# Nanobody design against a BrnT family toxin

The target is a BrnT family toxin from Pseudomonadota.

Target sequence: MGPALKFDWDDDKASSNVAKHGIGFEYAVRVFLDADRVDFDVSRSEDGEERRKTVGMIEQRLFAVVYTERPSSIRIISARRCNGKEQRRYGTFQA

Starting nanobody, numbered sequentially along the chain: QVQLVESGGGLVQAGGSLTLSCVASGRTFLINAMGWFRQAPGKEREFVAAIRLSDGRTNYADSVKGRFTISRDDAKNTVYLQMNSLKPEETAVYYCAAGSNFRQLILGEGDLYWGQGTQVTVSS

The two are predicted to dock like this:
């Protein structure tokens, strides 16, 4: 068993995400329980920070979560339902 | 962050055998696939073998089937590549790779974690 995992986020971003997408970050982190989630390249290089995007299943629905790895935590940046392109790509990589 | 460290590379005669190891550390819950790629001088990096960590499913490049075996030791977060009947053209830097999705790893797609590589030299 690895060490306990910690997720964090900016509270203002979490509130904005609920307002925009109806999704709380506490719920969205369940995407990491999908052992077959699909990683996507994040094209926003202007940030200079290494952001990652993953698409995974929570309760039979697909979510796209953007996050970054910090030394002590995984920081959640945004979460939403998948668009059609992401859903098709997720399906492509299922066994 | 996931760190991958390869070992076991070296010089071996054609027809010989070598075992590579890759140890994963850090946030290993982020990965469900590990595998090997190789890059010979002047050539593009190519897929060699992969294993899905959740169930042990494997996949091999056609060029190595029957001669190479990928395996794992879950207790050590380690995968191994047993390479038998090595050929001089298999001289390359061998890279460990890891990611969340087995099929993405096989295709070299997504945000994969990469090791620094270990040199394998097969002499005639």
């Amino acid at each position: 068993m690895g060490p306990a995992l910690k997720f964090d986020w900016d509270d203002d971003k979490a509130s904005s995400n609920v307002a925009k997408h109806g999704i709380g970050f506490e719920y969205a982190v369940r995407v990491f329980l999908d052992a077959d989630r699909v990683d996507f390249d994040v094209s926003r290089s202007e940030d200079g920070e290494e952001r990652r995007k993953t698409v995974g299943m929570i309760e039979q629905r697909l979510f796209a979560v953007v996050y970054t790895e910090r030394p002590s935590s995984i920081r959640i940046i945004s979460a939403r339902r998948c668009n059609g392109k992401e859903q098709r790509r997720y399906g492509t990589f299922q066994a | 962050q996931v760190q991958l460290v390869e070992s076991g590379g070296g010089l071996v005669q054609a027809g010989g055998s070598l075992t590579l190891s890759c140890v994963a550390s850090g946030r290993t819950f982020l990965i469900n696939a590990m595998g090997w790629f190789r890059q010979a001088p002047g050539k593009e990096r190519e897929f060699v073998a992969a294993i899905r960590l959740s169930d042990g499913r494997t996949n091999y490049a056609d060029s190595v089937k029957g001669r190479f075996t990928i395996s794992r030791d879950d207790a050590k977060n380690t995968v191994y590549l047993q390479m038998n009947s090595l050929k001089p053209e298999e001289t390359a830097v061998y890279y460990c790779a890891a990611g969340s999705n087995f099929r993405q790893l096989i295709l070299g797609e997504g945000d994969l974690y990469w090791g620094q590589g270990t040199q394998v030299t097969v002499s005639s």

Every structure and binding outcome described here is computed rather than measured.

## CDR1 and the target's N-terminal region

Round 1 changes CDR1 residue Phe29 to Asp, and the variant is predicted to underperform the template, the best design so far. Phe29 packs against target Leu5, Phe7, Phe32 and Ile74, whereas Asp reaches only Leu5. Binder Arg27 also loses its salt bridge to target Glu69. A carboxylate probably suits this nonpolar patch poorly.

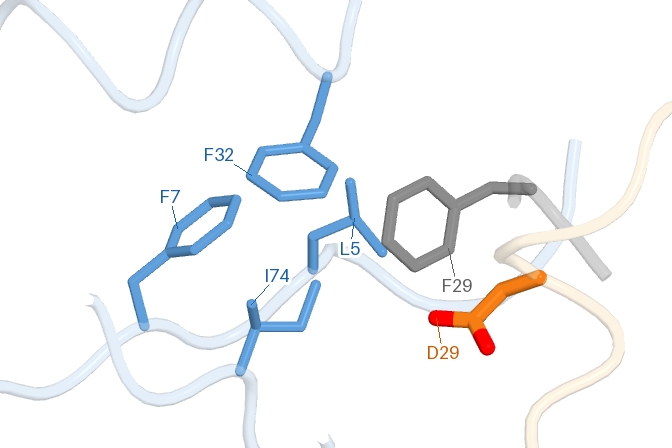
Phe29 to Asp beside target Leu5, Phe7, Phe32 and Ile74, with the old side chain gray, the new one orange and target residues blue. Here and below, any dashes link polar atoms that lie close in one sampled model; the discussion ignores those that don't recur across predictions.

Round 2 combines Phe29 to Asp, Asn32 to Gln and, in CDR3, Tyr113 to Arg. With these in place, the modelled binder appears to underperform the template. Asp29 sheds the same packing as before, and Gln32 gives up a hydrogen bond to the backbone of target Ala35. Arg113 trades a hydrogen bond to target Glu69 for a salt bridge to Glu50, but lies near the target's like-charged Arg52.

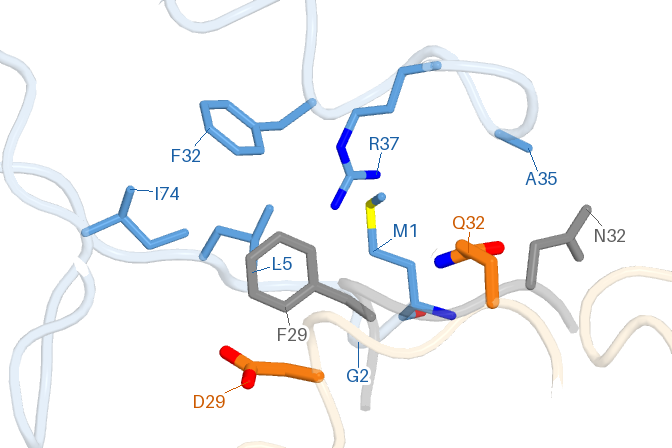
Phe29 to Asp and Asn32 to Gln, with target Leu5, Phe32, Ala35, Arg37 and Ile74.

All told, the Phe29 to Asn variant of round 3 is predicted to bind about as well as the template. Asn hydrogen-bonds to the backbone of target Gly2 and Pro3 and touches Leu5. Since it is nearly the size of Asp, the cost in round 1 more likely comes from charge than from losing the ring.

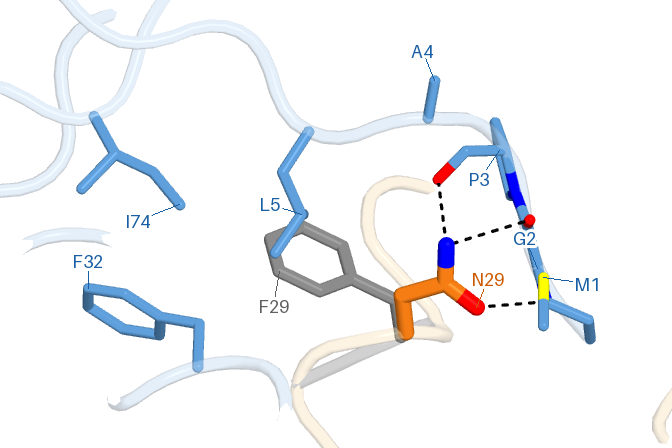
Phe29 to Asn near target Gly2, Pro3 and Leu5.

Round 4 carries Phe29 to Met, which roughly matches the template in predicted binding. Met retains only the contact with target Leu5, which binder Leu30 now touches too. The broader aromatic packing seems dispensable, though the template keeps Phe.

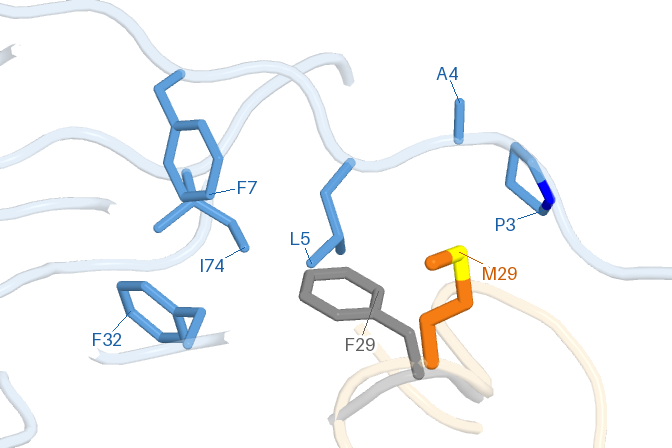
Phe29 to Met among target Leu5, Phe7, Phe32 and Ile74.

## CDR2, CDR3 and the target's Ala35 to Asp39 stretch

With Asn32 to Phe and Ser100 to Gln in round 5, the binder is predicted to fall far below the template. Asn32 normally hydrogen-bonds to the backbone of target Ala35, and Ser100, in CDR3, to Asp39 and the backbone of Arg37. The variant cannot be placed reliably, so crowding by either larger side chain is only a guess.

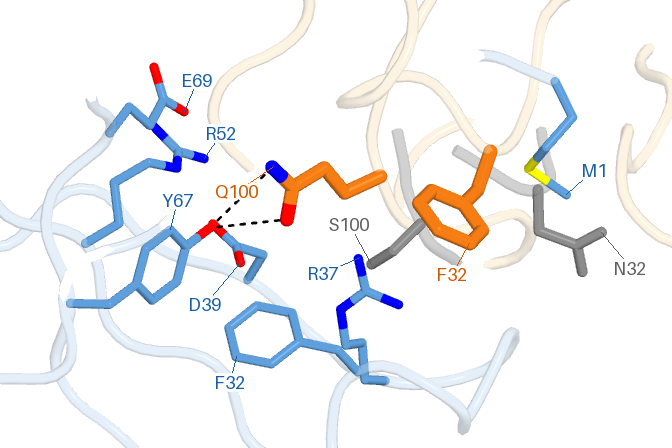
Ser100 to Gln and Asn32 to Phe, with target Phe32, Arg37, Asp39 and Glu69.

Round 6 makes three CDR3 replacements, Ser100 to Ala, Arg103 to Pro and Gly110 to Ser, and predicted binding is far weaker. In the template, Arg103 lies against target Phe93, Gln94 and Ala95, while Gly110 grazes Asp39 and Asp41. Adding proline or removing glycine could distort the loop, but the variant's pose is too uncertain to assign a cause.

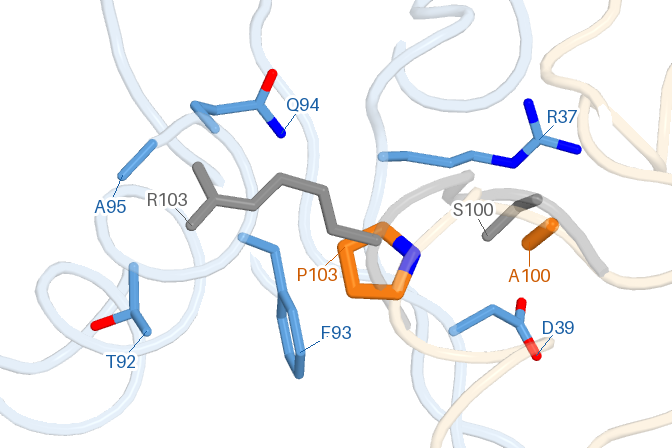
Ser100 to Ala and Arg103 to Pro, with target Arg37, Asp39 and Phe93 through Ala95.

Round 7 carries Arg52 to Lys in CDR2, Ser100 to Tyr and Tyr113 to Leu, and comes out level with the template in predicted binding. Binder Lys52 forms a salt bridge with target Asp36, which the arginine only brushed. Leu113 makes no lasting contact, but Tyr100 takes over Tyr113's partners, packing on target Arg52 and hydrogen-bonding to Glu69. Gains and losses may cancel.

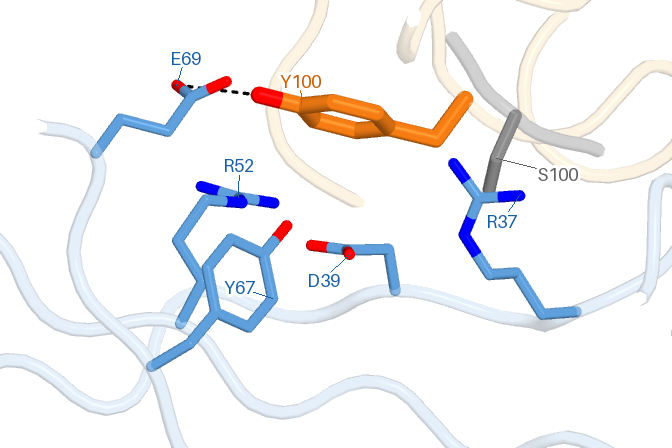
Ser100 to Tyr amid target Arg37, Asp39, Arg52, Tyr67 and Glu69.

With Arg52 to Lys and Leu107 to Ile in round 8, the binder is predicted to outbind the template by a wide margin. Lys52 again pairs with target Asp36, and Ile107 in CDR3 rests on target Phe93 as Leu did. The salt bridge is the clearest gain, although neither replacement is tested alone. Both enter the template, even though binder Asn32 and Ser100 lose their hydrogen bonds to target Ala35 and Asp39.

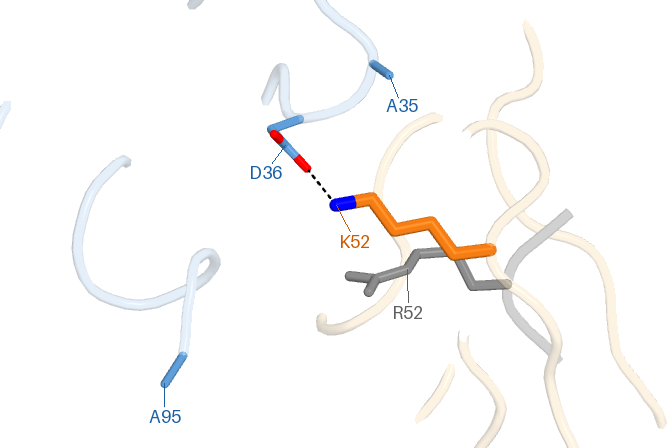
Binder Arg52 to Lys beside target Ala35, Asp36 and Ala95.

The round 9 variant, Ser100 to Met with Ile107 to Arg, is expected to bind far more weakly. No dependable pose emerges. Met adds bulk where Ser meets target Arg37 and Asp39, and Arg puts a charge where Ile covers target Phe93. Either could be responsible.

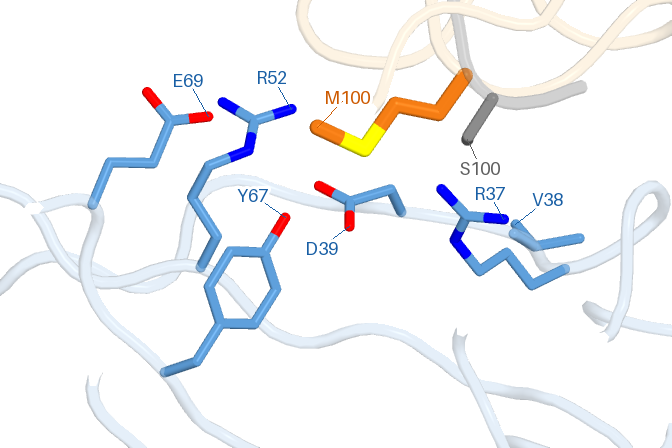
Ser100 to Met near target Arg37, Val38, Asp39 and Arg52.

## CDR1 and the surface around target Ile74

Round 10 carries Phe29 to Tyr, which is predicted to match the template. Phe29 by now packs on target Lys6 and Phe7, while Tyr packs on Lys6 and Ile74. This fits a position that accepts varied uncharged side chains, and Phe stays.

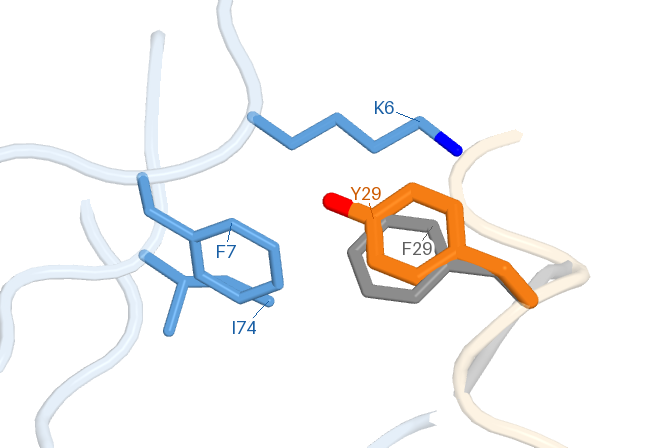
Phe29 to Tyr with target Lys6, Phe7 and Ile74.

With Leu30 to His, Asn32 to Phe and Asn101 to Val in round 11, the modelled binder falls far short of the template. The pose shifts. His30 leaves the leucine's site on target Phe32, Glu69 and Ile74 for target Arg52, and binder Phe32 moves from target Ala35 to Arg37 and Asp39. Val101 touches target Phe93 but cannot reproduce the asparagine's hydrogen bonds to the backbone of Asp36 and Arg37. Binder Arg27 also loses its salt bridge, so several anchors go at once.

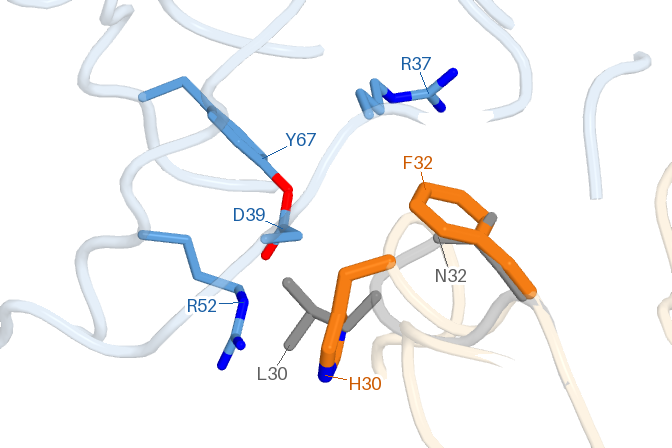
Leu30 to His and Asn32 to Phe with target Arg37, Asp39, Arg52 and Tyr67, the old binder laid onto the new pose.

## CDR3 and the target's Arg37 to Asp41 stretch

All told, the Asp111 to Ile variant of round 12 is predicted to bind more strongly. Asp111 forms a salt bridge with target Arg52 but also sits close to target Asp41. Ile makes no persistent contact, while neighboring Leu112 gains one with target Asp39. Relief of charge repulsion plausibly outweighs the lost salt bridge, and Ile111 joins the template.

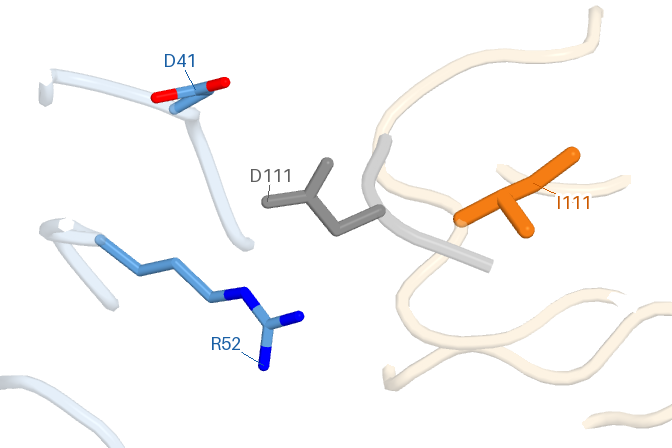
Asp111 to Ile near target Asp41 and Arg52.

Round 13 carries Thr28 to Ile, Gly99 to Ala and Ser100 to Ala, and outperforms the template in predicted binding. Positions 28 and 99 have no stable target contact before or after. Ala100 still packs on target Arg37 but lacks the serine's hydrogen bonds. The contacts do not explain the gain, though a stiffer CDR3 is one possibility. All three are carried forward.

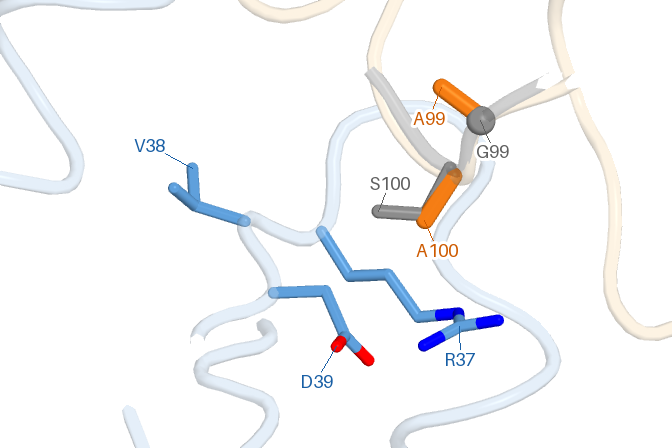
Ser100 to Ala and Gly99 to Ala beside target Arg37, Val38 and Asp39.

With Ala100 to Arg, Asn101 to Asp and Gly110 to Ala in round 14, the binder is predicted to trail the template by far, and its placement is uncertain. Arg would bring positive charge toward target Arg37. Asp cannot donate the side-chain hydrogen bonds that Asn can offer the backbone of target Asp36, Arg37 and Phe93. Gly110 hardly meets the target but may shape the loop. These effects cannot be separated.

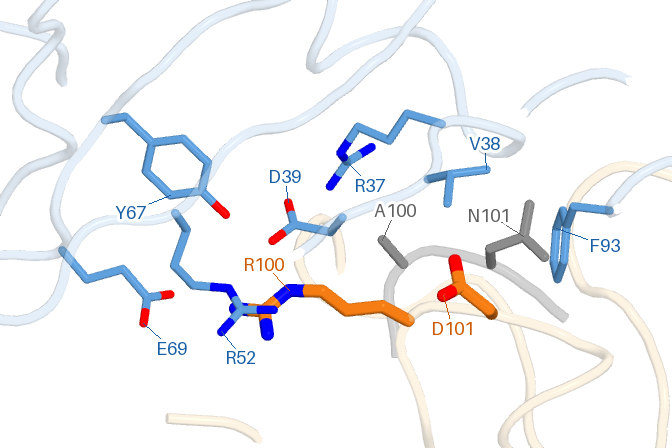
Ala100 to Arg and Asn101 to Asp, with target Arg37, Val38, Asp39 and Phe93.

## CDR1 and CDR2 around target Phe32 and Ala35

The Leu30 to Lys variant of round 15 is expected to bind more weakly. Lys keeps the backbone hydrogen bond to target Arg37 and the packing on Ile74, and adds a salt bridge to Glu69, but loses contact with target Phe32. Leucine's nonpolar fit seems worth more here than another charge pair.

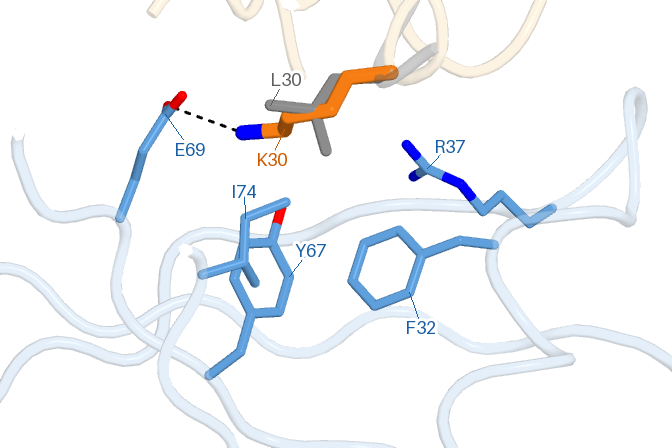
Leu30 to Lys among target Phe32, Arg37, Glu69 and Ile74.

Round 16 carries Ser54 to Ile in CDR2, which about matches the template in predicted binding. Ile packs on target Ala35, which Ser scarcely reaches. This small contact apparently adds little, and Ser stays.

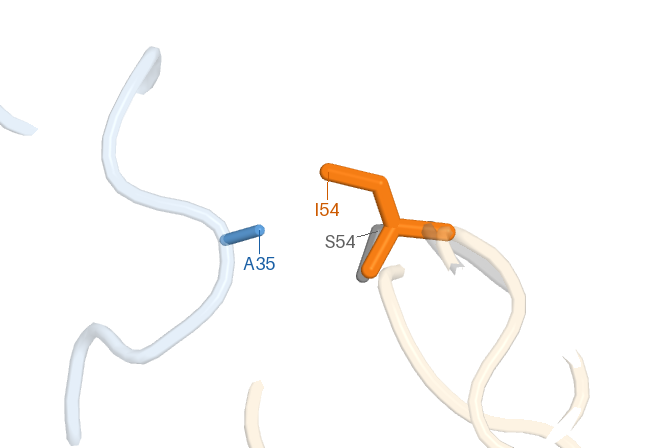
Ser54 to Ile beside target Ala35.

## The whole interface

The best design is the round 13 template, which has a confidently modelled interface and is predicted to bind far better than the start. It carries Thr28 to Ile, Arg52 to Lys, Gly99 to Ala, Ser100 to Ala, Leu107 to Ile and Asp111 to Ile.

Its sequence is: QVQLVESGGGLVQAGGSLTLSCVASGRIFLINAMGWFRQAPGKEREFVAAIKLSDGRTNYADSVKGRFTISRDDAKNTVYLQMNSLKPEETAVYYCAAAANFRQLIIGEGILYWGQGTQVTVSS

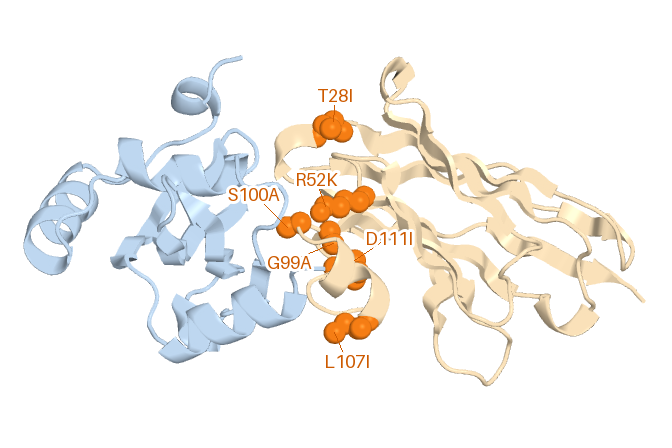
The final complex, with the target pale blue, the binder pale orange and side chains that differ from the start as orange spheres.

In CDR1, the predictions favor leucine at position 30, against target Phe32 and Ile74, while position 29 accepts Phe, Tyr, Met or Asn. Binder Arg27, never replaced, pairs with target Glu69 and hydrogen-bonds to the backbone just beyond it. In CDR2, they favor lysine at 52, opposite target Asp36.

In CDR3, they favor an uncharged residue at 111, near target Asp41, and retaining Asn101 to hydrogen-bond to the target backbone. Binder Arg103, Gln104, Ile107 and Glu109 surround target Phe93, with Glu109 also pairing with Arg89. Alanine serves at 100, although Tyr is tolerated in one combination.

The predictions argue against Asp at 29 or 111 and Lys at 30. Phe at 32, Pro at 103, Arg at 107, Gln, Met or Arg at 100, and replacements of Asn101 or Gly110 also warrant caution, though each appears only alongside other changes in variants predicted to bind far worse.